The starting design is a nanobody modelled against a bacterial DUF4287 domain-containing protein. Structures and binding outcomes alike are computed, not measured: each verdict comes from scoring a predicted interface. Residues are numbered sequentially along each chain, without an antibody numbering scheme.

Target sequence: MKVARNLSDETIKNKTGKSTDEWNKIIEDFGSKNHTEIAKFLREKHKVNPWWAQIITNRYEWARGLRKI

Starting nanobody: EVQLVESGGGLVQPGGSLRLSCAASGRTNRIIYIGWFRQAPGQEREFVALIYWRRPSADYSDSAKGRFTISRDNAKNTVYLQMNSLKPEDTGVYFCAAIGVSPYAPIYWGQGTQVTVSS

Computed backbone of the complex, before any changes:
Amino acid sequence: MKVARNLSDETIKNKTGKSTDEWNKIIEDFGSKNHTEIAKFLREKHKVNPWWAQIITNRYEWARGLRKI
Amino acid sequence: EVQLVESGGGLVQPGGSLRLSCAASGRTNRIIYIGWFRQAPGQEREFVALIYWRRPSADYSDSAKGRFTISRDNAKNTVYLQMNSLKPEDTGVYFCAAIGVSPYAPIYWGQGTQVTVSS
Repeated sequence: MKVARNLSDETIKNKTGKSTDEWNKIIEDFGSKNHTEIAKFLREKHKVNPWWAQIITNRYEWARGLRKI
Repeated sequence: EVQLVESGGGLVQPGGSLRLSCAASGRTNRIIYIGWFRQAPGQEREFVALIYWRRPSADYSDSAKGRFTISRDNAKNTVYLQMNSLKPEDTGVYFCAAIGVSPYAPIYWGQGTQVTVSS
């Protein structure tokens, strides 16, 4: 269980309709690096509620931040 | 590990006000943001408000905007939800929730506090 991402992708998909990978691609296409702009985009264009929009944005930033060290 | 304890719920008349508290303990330095949810009987848990742990940024549901204010006191590791102009439809169990820096950590939930808005 701890080696699997139990809460992440299945829960994200159930609550938002898309997986983390799908959201990451959508955010890449949007092109913003700004947390507030990304979260707003998710809320307004994709109708994601603010809580899940923050989670999705955090995961996108984490994926990019893992390459910073 | 983060523990969350809600308090401040109660019975209030329509138009009244109530302030909820969410006290966080444990590894609180790893929290990114805390939010409030509510759940009426027979309904899904509904987002109300969130606040960043280390920034002054907050967001609200449409039903909360203009009536509720989320705030925090980092010295006390506590997040507050000030609820004004309460309506019977605000009745429910209010939960606070926290998400940490790891995107794969679970969402941490409190036990809930009952808010009842009734004549």

The binder gathers Y33, F37, F47, L50, A97 and I107 around the target's helical residue W51. In CDR2, Y52 hydrogen-bonds to target H35 and Q54, and D59 forms a salt bridge with target R43. In CDR3, P103 and Y104 lie against target R59.

## Positions 32, 35 and 106

What happens when the starting binder takes I32L, G35R and P106A?

The variant is inferior by the score, and its pose is too uncertain to read contacts from. Binder G35 originally sits at the edge of target W51, so a long, charged arginine may not fit, though the three substitutions cannot be separated. The starting design stays.

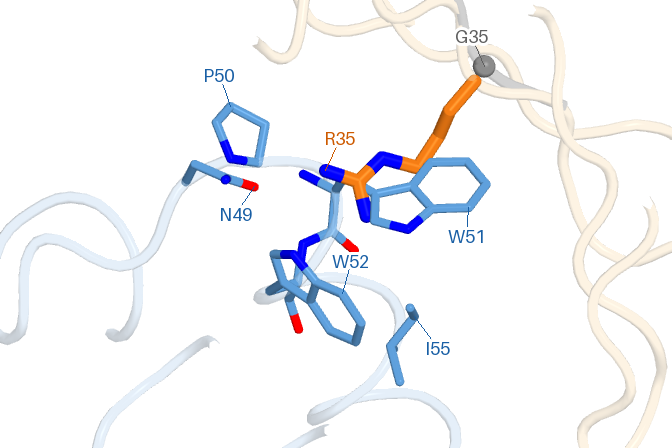
G35R is laid onto the earlier pose near target P50, W51 and W52, with the old side chain gray, the new one orange and target residues blue. Dashes in these pictures mark polar contacts in a single prediction; a bond that most other predictions lack is treated as absent in the text.

## Position 33

What does removing a hydroxyl from CDR1 with Y33F do?

It is predicted to improve binding. The tyrosine packs on target W51 and Q54 and hydrogen-bonds to the I55 backbone; phenylalanine gives up that bond but packs on all three. Binder Y52 also gains a hydrogen bond to target N58, and I107 a backbone bond to target R5. A plain ring seems to suit this largely nonpolar spot. Y33F is carried forward.

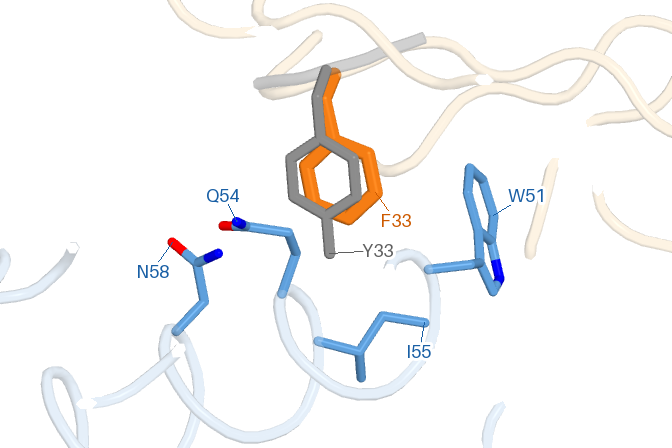
Y33F is shown with target W51, Q54, I55 and N58.

## Positions 52, 103 and 107

How do Y52R, P103N and I107Q compare with the best design so far?

Predicted binding is essentially unchanged. Binder R52 loses the tyrosine's hydrogen bonds but still packs on target Q54. N103 and Q107 keep their backbone bonds to target R59 and R5, which need no particular side chain, and this may explain the tolerance. None is kept.

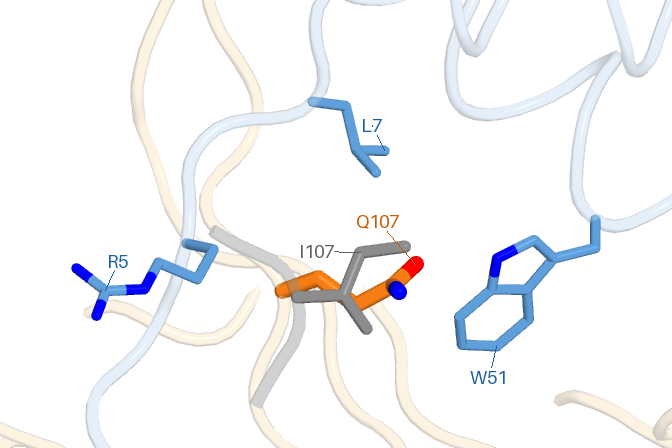
I107Q is shown with target R5, L7 and W51.

## Positions 101, 105 and 107

What follows from V101R, A105L and I107E in CDR3?

Together they are predicted to improve binding. Where binder A105 only grazes target L7, leucine packs on target I55, N58 and R59, a plausible source of the gain, though it is not tested alone. E107 stays against target L7 but loses the backbone bond to R5, and R101 makes only faint contact. All three enter the best design so far.

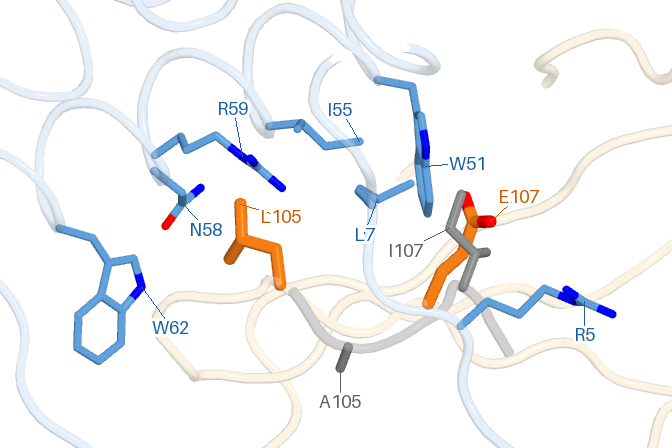
I107E and A105L are shown with target R5, L7, W51, I55, N58, R59 and W62.

## Position 104

What is the effect of removing a ring with Y104G?

Predicted binding stays about level. The tyrosine's packing on target N6 gives way to a backbone bond between the glycine and target L7, while binder S102 loses its bond to target W62. The ring appears dispensable, but the variant is not adopted.

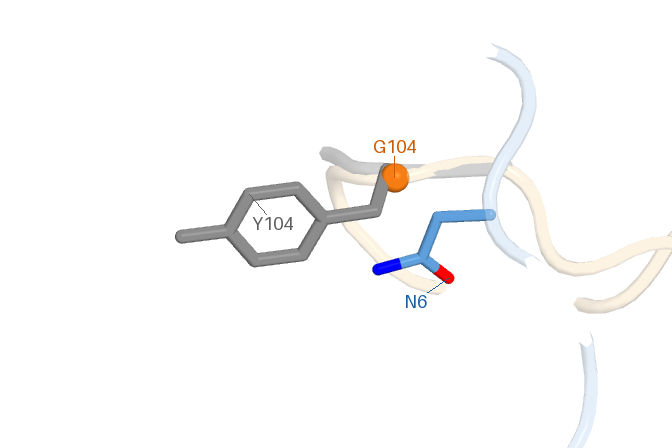
Y104G is shown with target N6.

## Position 34

How does the binder respond to I34W?

Predicted binding is reduced. Both side chains merely brush target W51. Binder E107 gains a salt bridge to target R5, but D59 loses its bridge to target R43 and Y52 its bond to target N58. This position usually faces the nanobody's core, so tryptophan may disturb the loops from within. I34 stays.

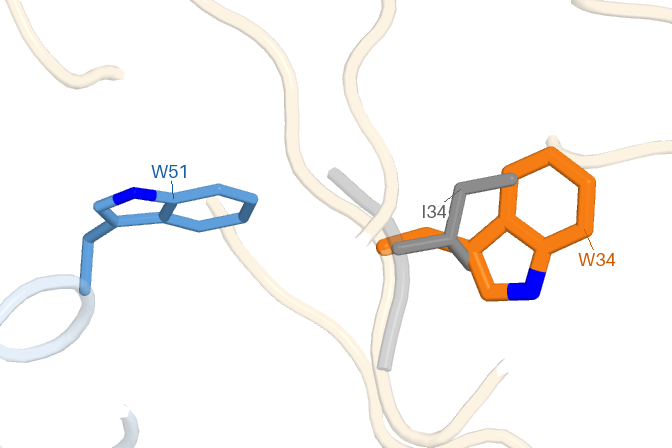
I34W is shown with target W51.

## Positions 59, 99 and 108

Where do D59F, I99G and Y108D leave the design?

The variant is inferior by the score, and its pose shifts. Binder F59 packs on target R43 but cannot pair with its charge. G99 loses the isoleucine's packing on target W51 and I55, and D108 finds no lasting partner. Either the lost salt bridge or the lost packing could be responsible. The set is dropped.

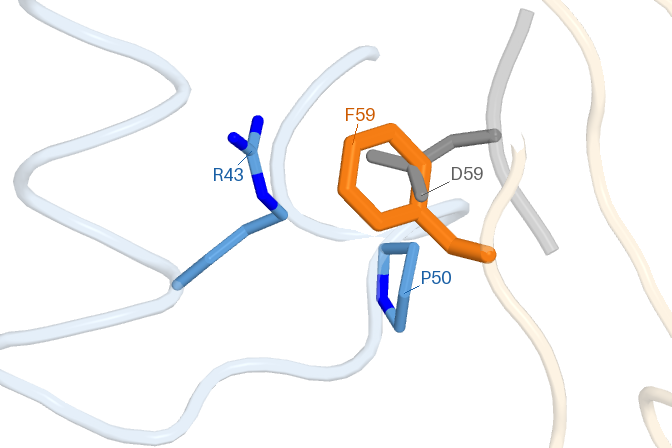
D59F is shown with target R43 and P50.

## Positions 50, 55 and 99

What comes of combining L50Y, R55I and I99F?

Predicted binding is greatly reduced, and no reliable pose emerges. Binder L50 and I99 both pack on target W51 in the best design so far, so larger rings may crowd it. R55I removes a positive charge near target R67, but any benefit is hidden. None is retained.

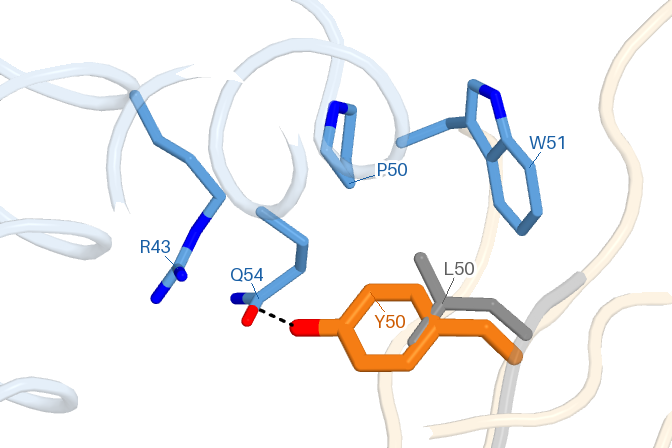
L50Y is shown with target R43, P50, W51 and Q54.

## Positions 50, 101 and 106

How do three tryptophans, L50W, R101W and P106W, fare?

They are predicted to impair binding severely. Binder W50 meets the same target residues as leucine (P50, W51 and Q54), while W101 and W106 add packing at the edges. However, binder Y52 loses its packing on target Q54 and its bond to N58. The bulk may displace neighbours, though the contacts hardly explain so large a drop. The variant is set aside.

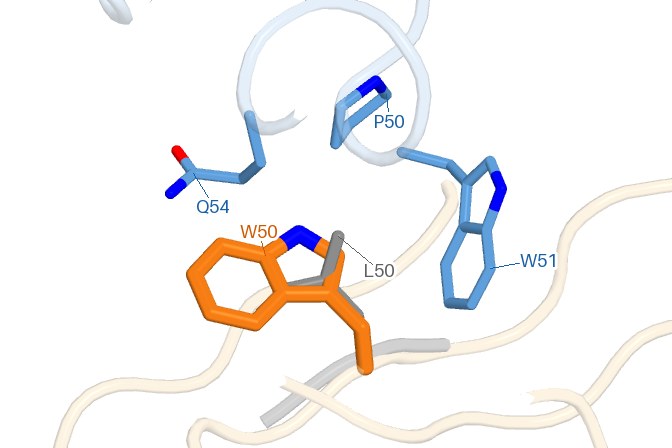
L50W is shown with target P50, W51 and Q54.

## Positions 50, 101 and 102

What results from L50A, R101A and S102F?

This variant is far inferior by the score. Binder A50 reaches target W51 but no longer P50 or Q54, and F102 loses the serine's backbone bond to target W62. With both larger and smaller replacements faring badly, leucine seems well sized for position 50, although it is never changed alone. These substitutions are discarded.

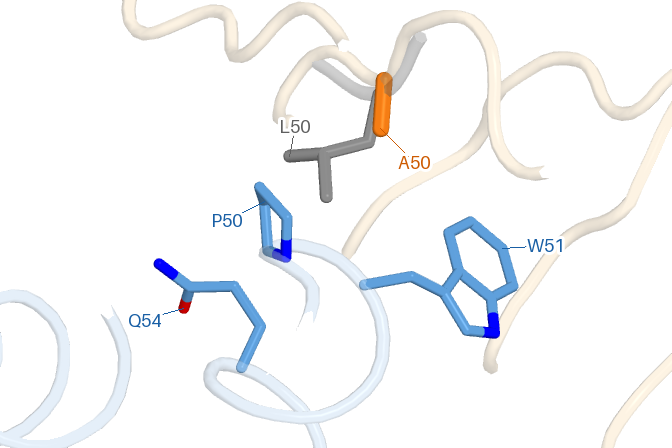
L50A is shown with target P50, W51 and Q54.

## Position 105

What does L105R do on its own?

Predicted binding falls sharply. The leucine packs on target I55, N58 and R59, whereas arginine leaves that patch and only skims target N6. A positive charge probably sits poorly between nonpolar I55 and positive R59. The binder keeps L105.

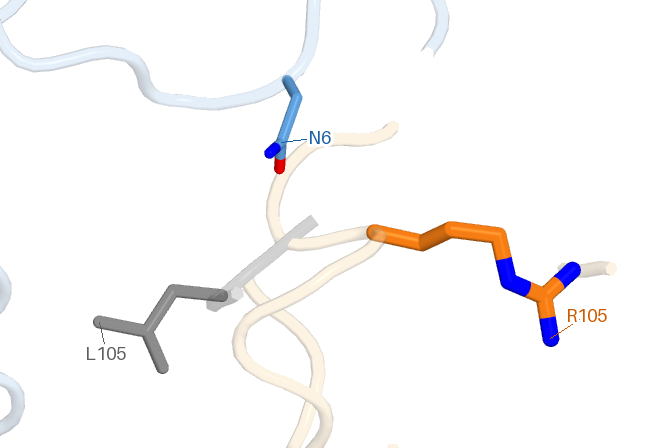
L105R is shown near target N6, with the old binder laid onto the new pose.

## Position 106

What changes with P106T?

Predicted binding is improved. Proline touches the target's A4 to N6 strand only lightly, while threonine hydrogen-bonds to N6. Binder L105 gains a backbone bond to target L7, and Y104 one to target R59, although S102 loses its bond to target W62. Replacing rigid proline may let CDR3 settle along the strand. P106T joins the best design so far.

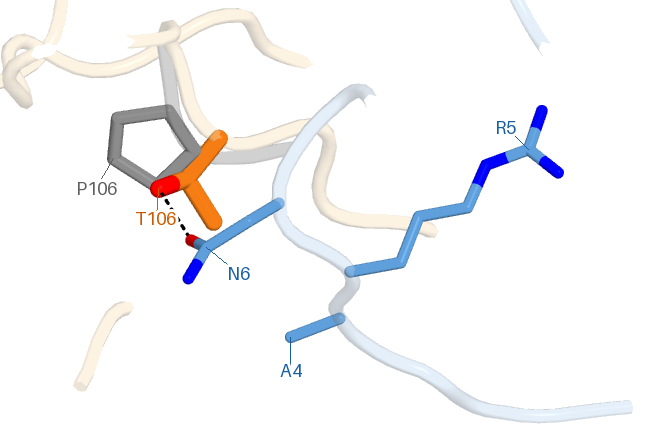
P106T is shown with target A4, R5 and N6.

## Positions 57, 99 and 104

How does the design fare with S57I, I99V and Y104G?

The variant is superior by the score. Binder V99 preserves the packing on target W51 and I55, and G104 keeps the backbone bond to target R59 without the ring's packing. I57 comes just within reach of target H35, on which binder R55 now packs. These modest changes do not single out a cause. All three are carried forward.

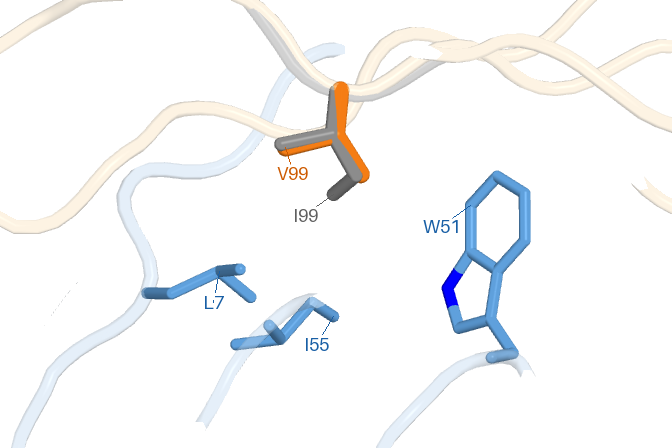
I99V is shown with target L7, W51 and I55.

## Positions 32, 97 and 105

What is the verdict on I32L, A97P and L105V?

Predicted binding is much reduced, and the contacts do not show why. Binder L32 gains packing on target N58, P97 still meets target W51, and V105 keeps the leucine's contacts. Proline might strain the strand leading into CDR3, since it cannot donate a backbone hydrogen bond. The best design so far stands.

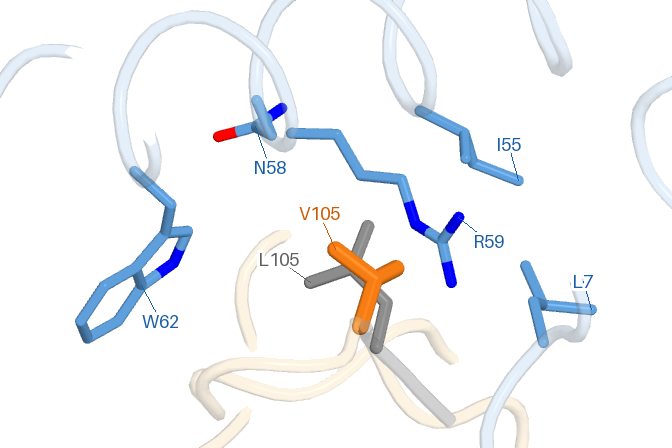
L105V is shown with target L7, I55, N58, R59 and W62.

## Position 52

What happens when Y52L replaces the CDR2 tyrosine?

Predicted binding is about unchanged. Leucine forfeits hydrogen bonds to target H35, Q54 and N58 but keeps packing on Q54, and binder I32 and F33 gain some packing. As arginine is also tolerated, those bonds seem to add little overall. Y52 remains.

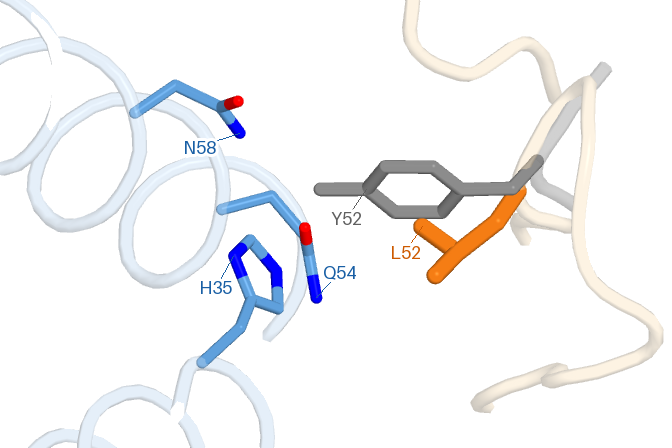
Y52L is shown with target H35, Q54 and N58.

## Position 33 again

How does F33S compare?

It is predicted to impair binding. Serine hydrogen-bonds to target Q54 but loses the ring's packing on W51 and Q54, and binder L50 and Y52 also lose contacts with target Q54. Since phenylalanine outscores both tyrosine and serine, nonpolar bulk appears to matter more here than a hydroxyl. F33 stays.

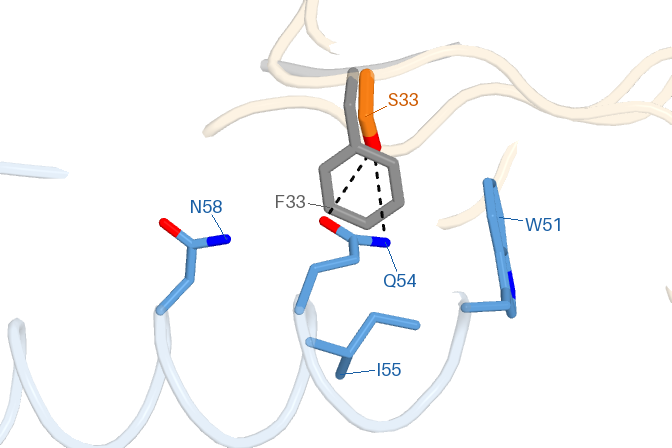
F33S is shown with target W51, Q54, I55 and N58.

## Positions 97, 102 and 107

What do A97S, S102Y and E107I bring?

Predicted binding is reduced. In the best design so far, binder E107 forms a salt bridge with target R5 and a hydrogen bond to W51. Isoleucine makes neither, though it keeps the backbone bond to R5. That loss is a plausible cause, but binder S97 also puts a polar group against target W51, while Y102 makes little contact. None is adopted.

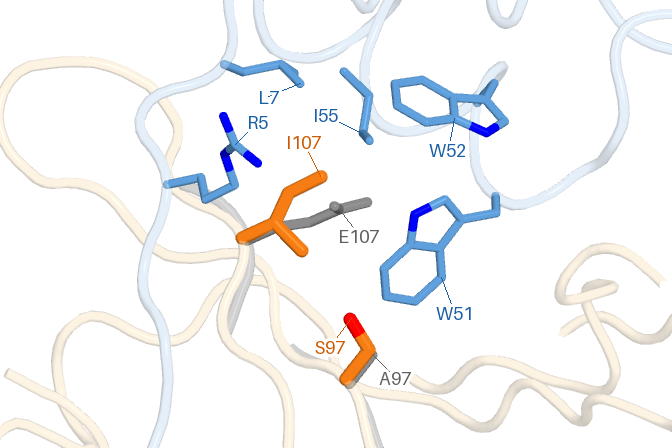
E107I and A97S are shown with target R5, L7, W51, W52 and I55.

## Positions 33, 52 and 105

How does the combination of F33S, Y52Q and L105Y score?

The variant is inferior. Binder S33 again gives up packing on target W51, Q52 contacts only target H35, and Y105 packs on target L7, N58 and R59 but leaves I55. Because F33S lowers the score alone, the effect of the other two is unclear. The set is not kept.

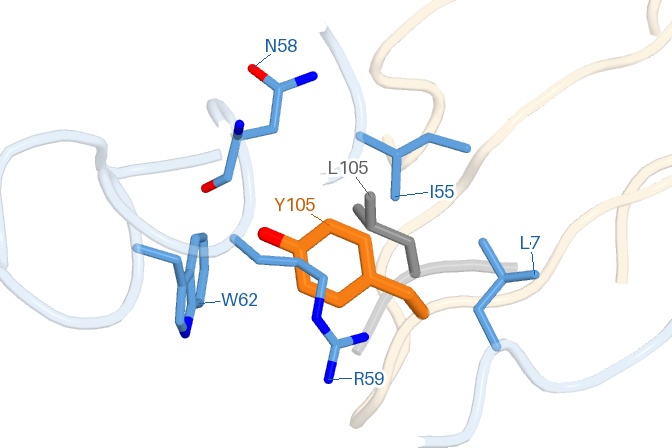
L105Y is shown with target L7, I55, N58, R59 and W62.

## What the target wants

The best design overall carries Y33F, S57I, I99V, V101R, Y104G, A105L, P106T and I107E. Its predicted binding is greatly improved over the start, and its interface is modelled with confidence.

Final nanobody: EVQLVESGGGLVQPGGSLRLSCAASGRTNRIIFIGWFRQAPGQEREFVALIYWRRPIADYSDSAKGRFTISRDNAKNTVYLQMNSLKPEDTGVYFCAAVGRSPGLTEYWGQGTQVTVSS

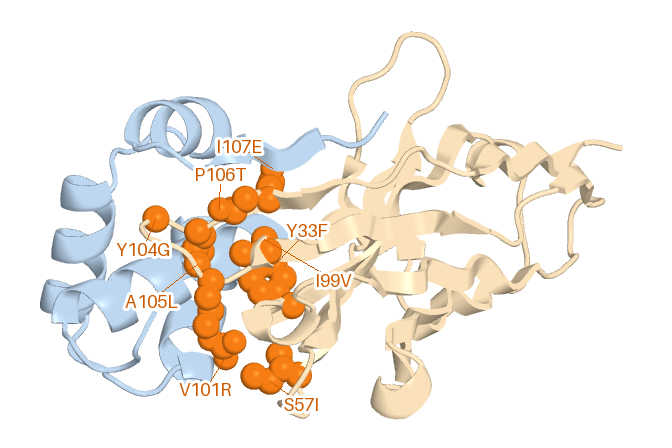
The final complex is shown with the target pale blue, the binder pale orange and the side chains that differ from the start as orange spheres.

The predictions favor a snug nonpolar enclosure around target W51, built from binder F33, F37, F47, L50, A97 and V99. A plain ring suits position 33, and medium aliphatic side chains suit 50 and 99. Leucine at binder 105 covers target I55 and R59.

Around that core, they favor CDR3 backbone bonds to target R5 and L7, with threonine at 106 bonding to target N6. Acidic residues at binder 59 and 107 complement target R43 and R5, though neither is tested alone. Binder positions 52 and 104 are more forgiving.

The predictions argue against tryptophan at binder 34, serine at 33 and arginine at 105. Less certainly, because other substitutions accompany them, they disfavor resizing L50, arginine at 35, proline or serine at 97, and glycine or phenylalanine at 99.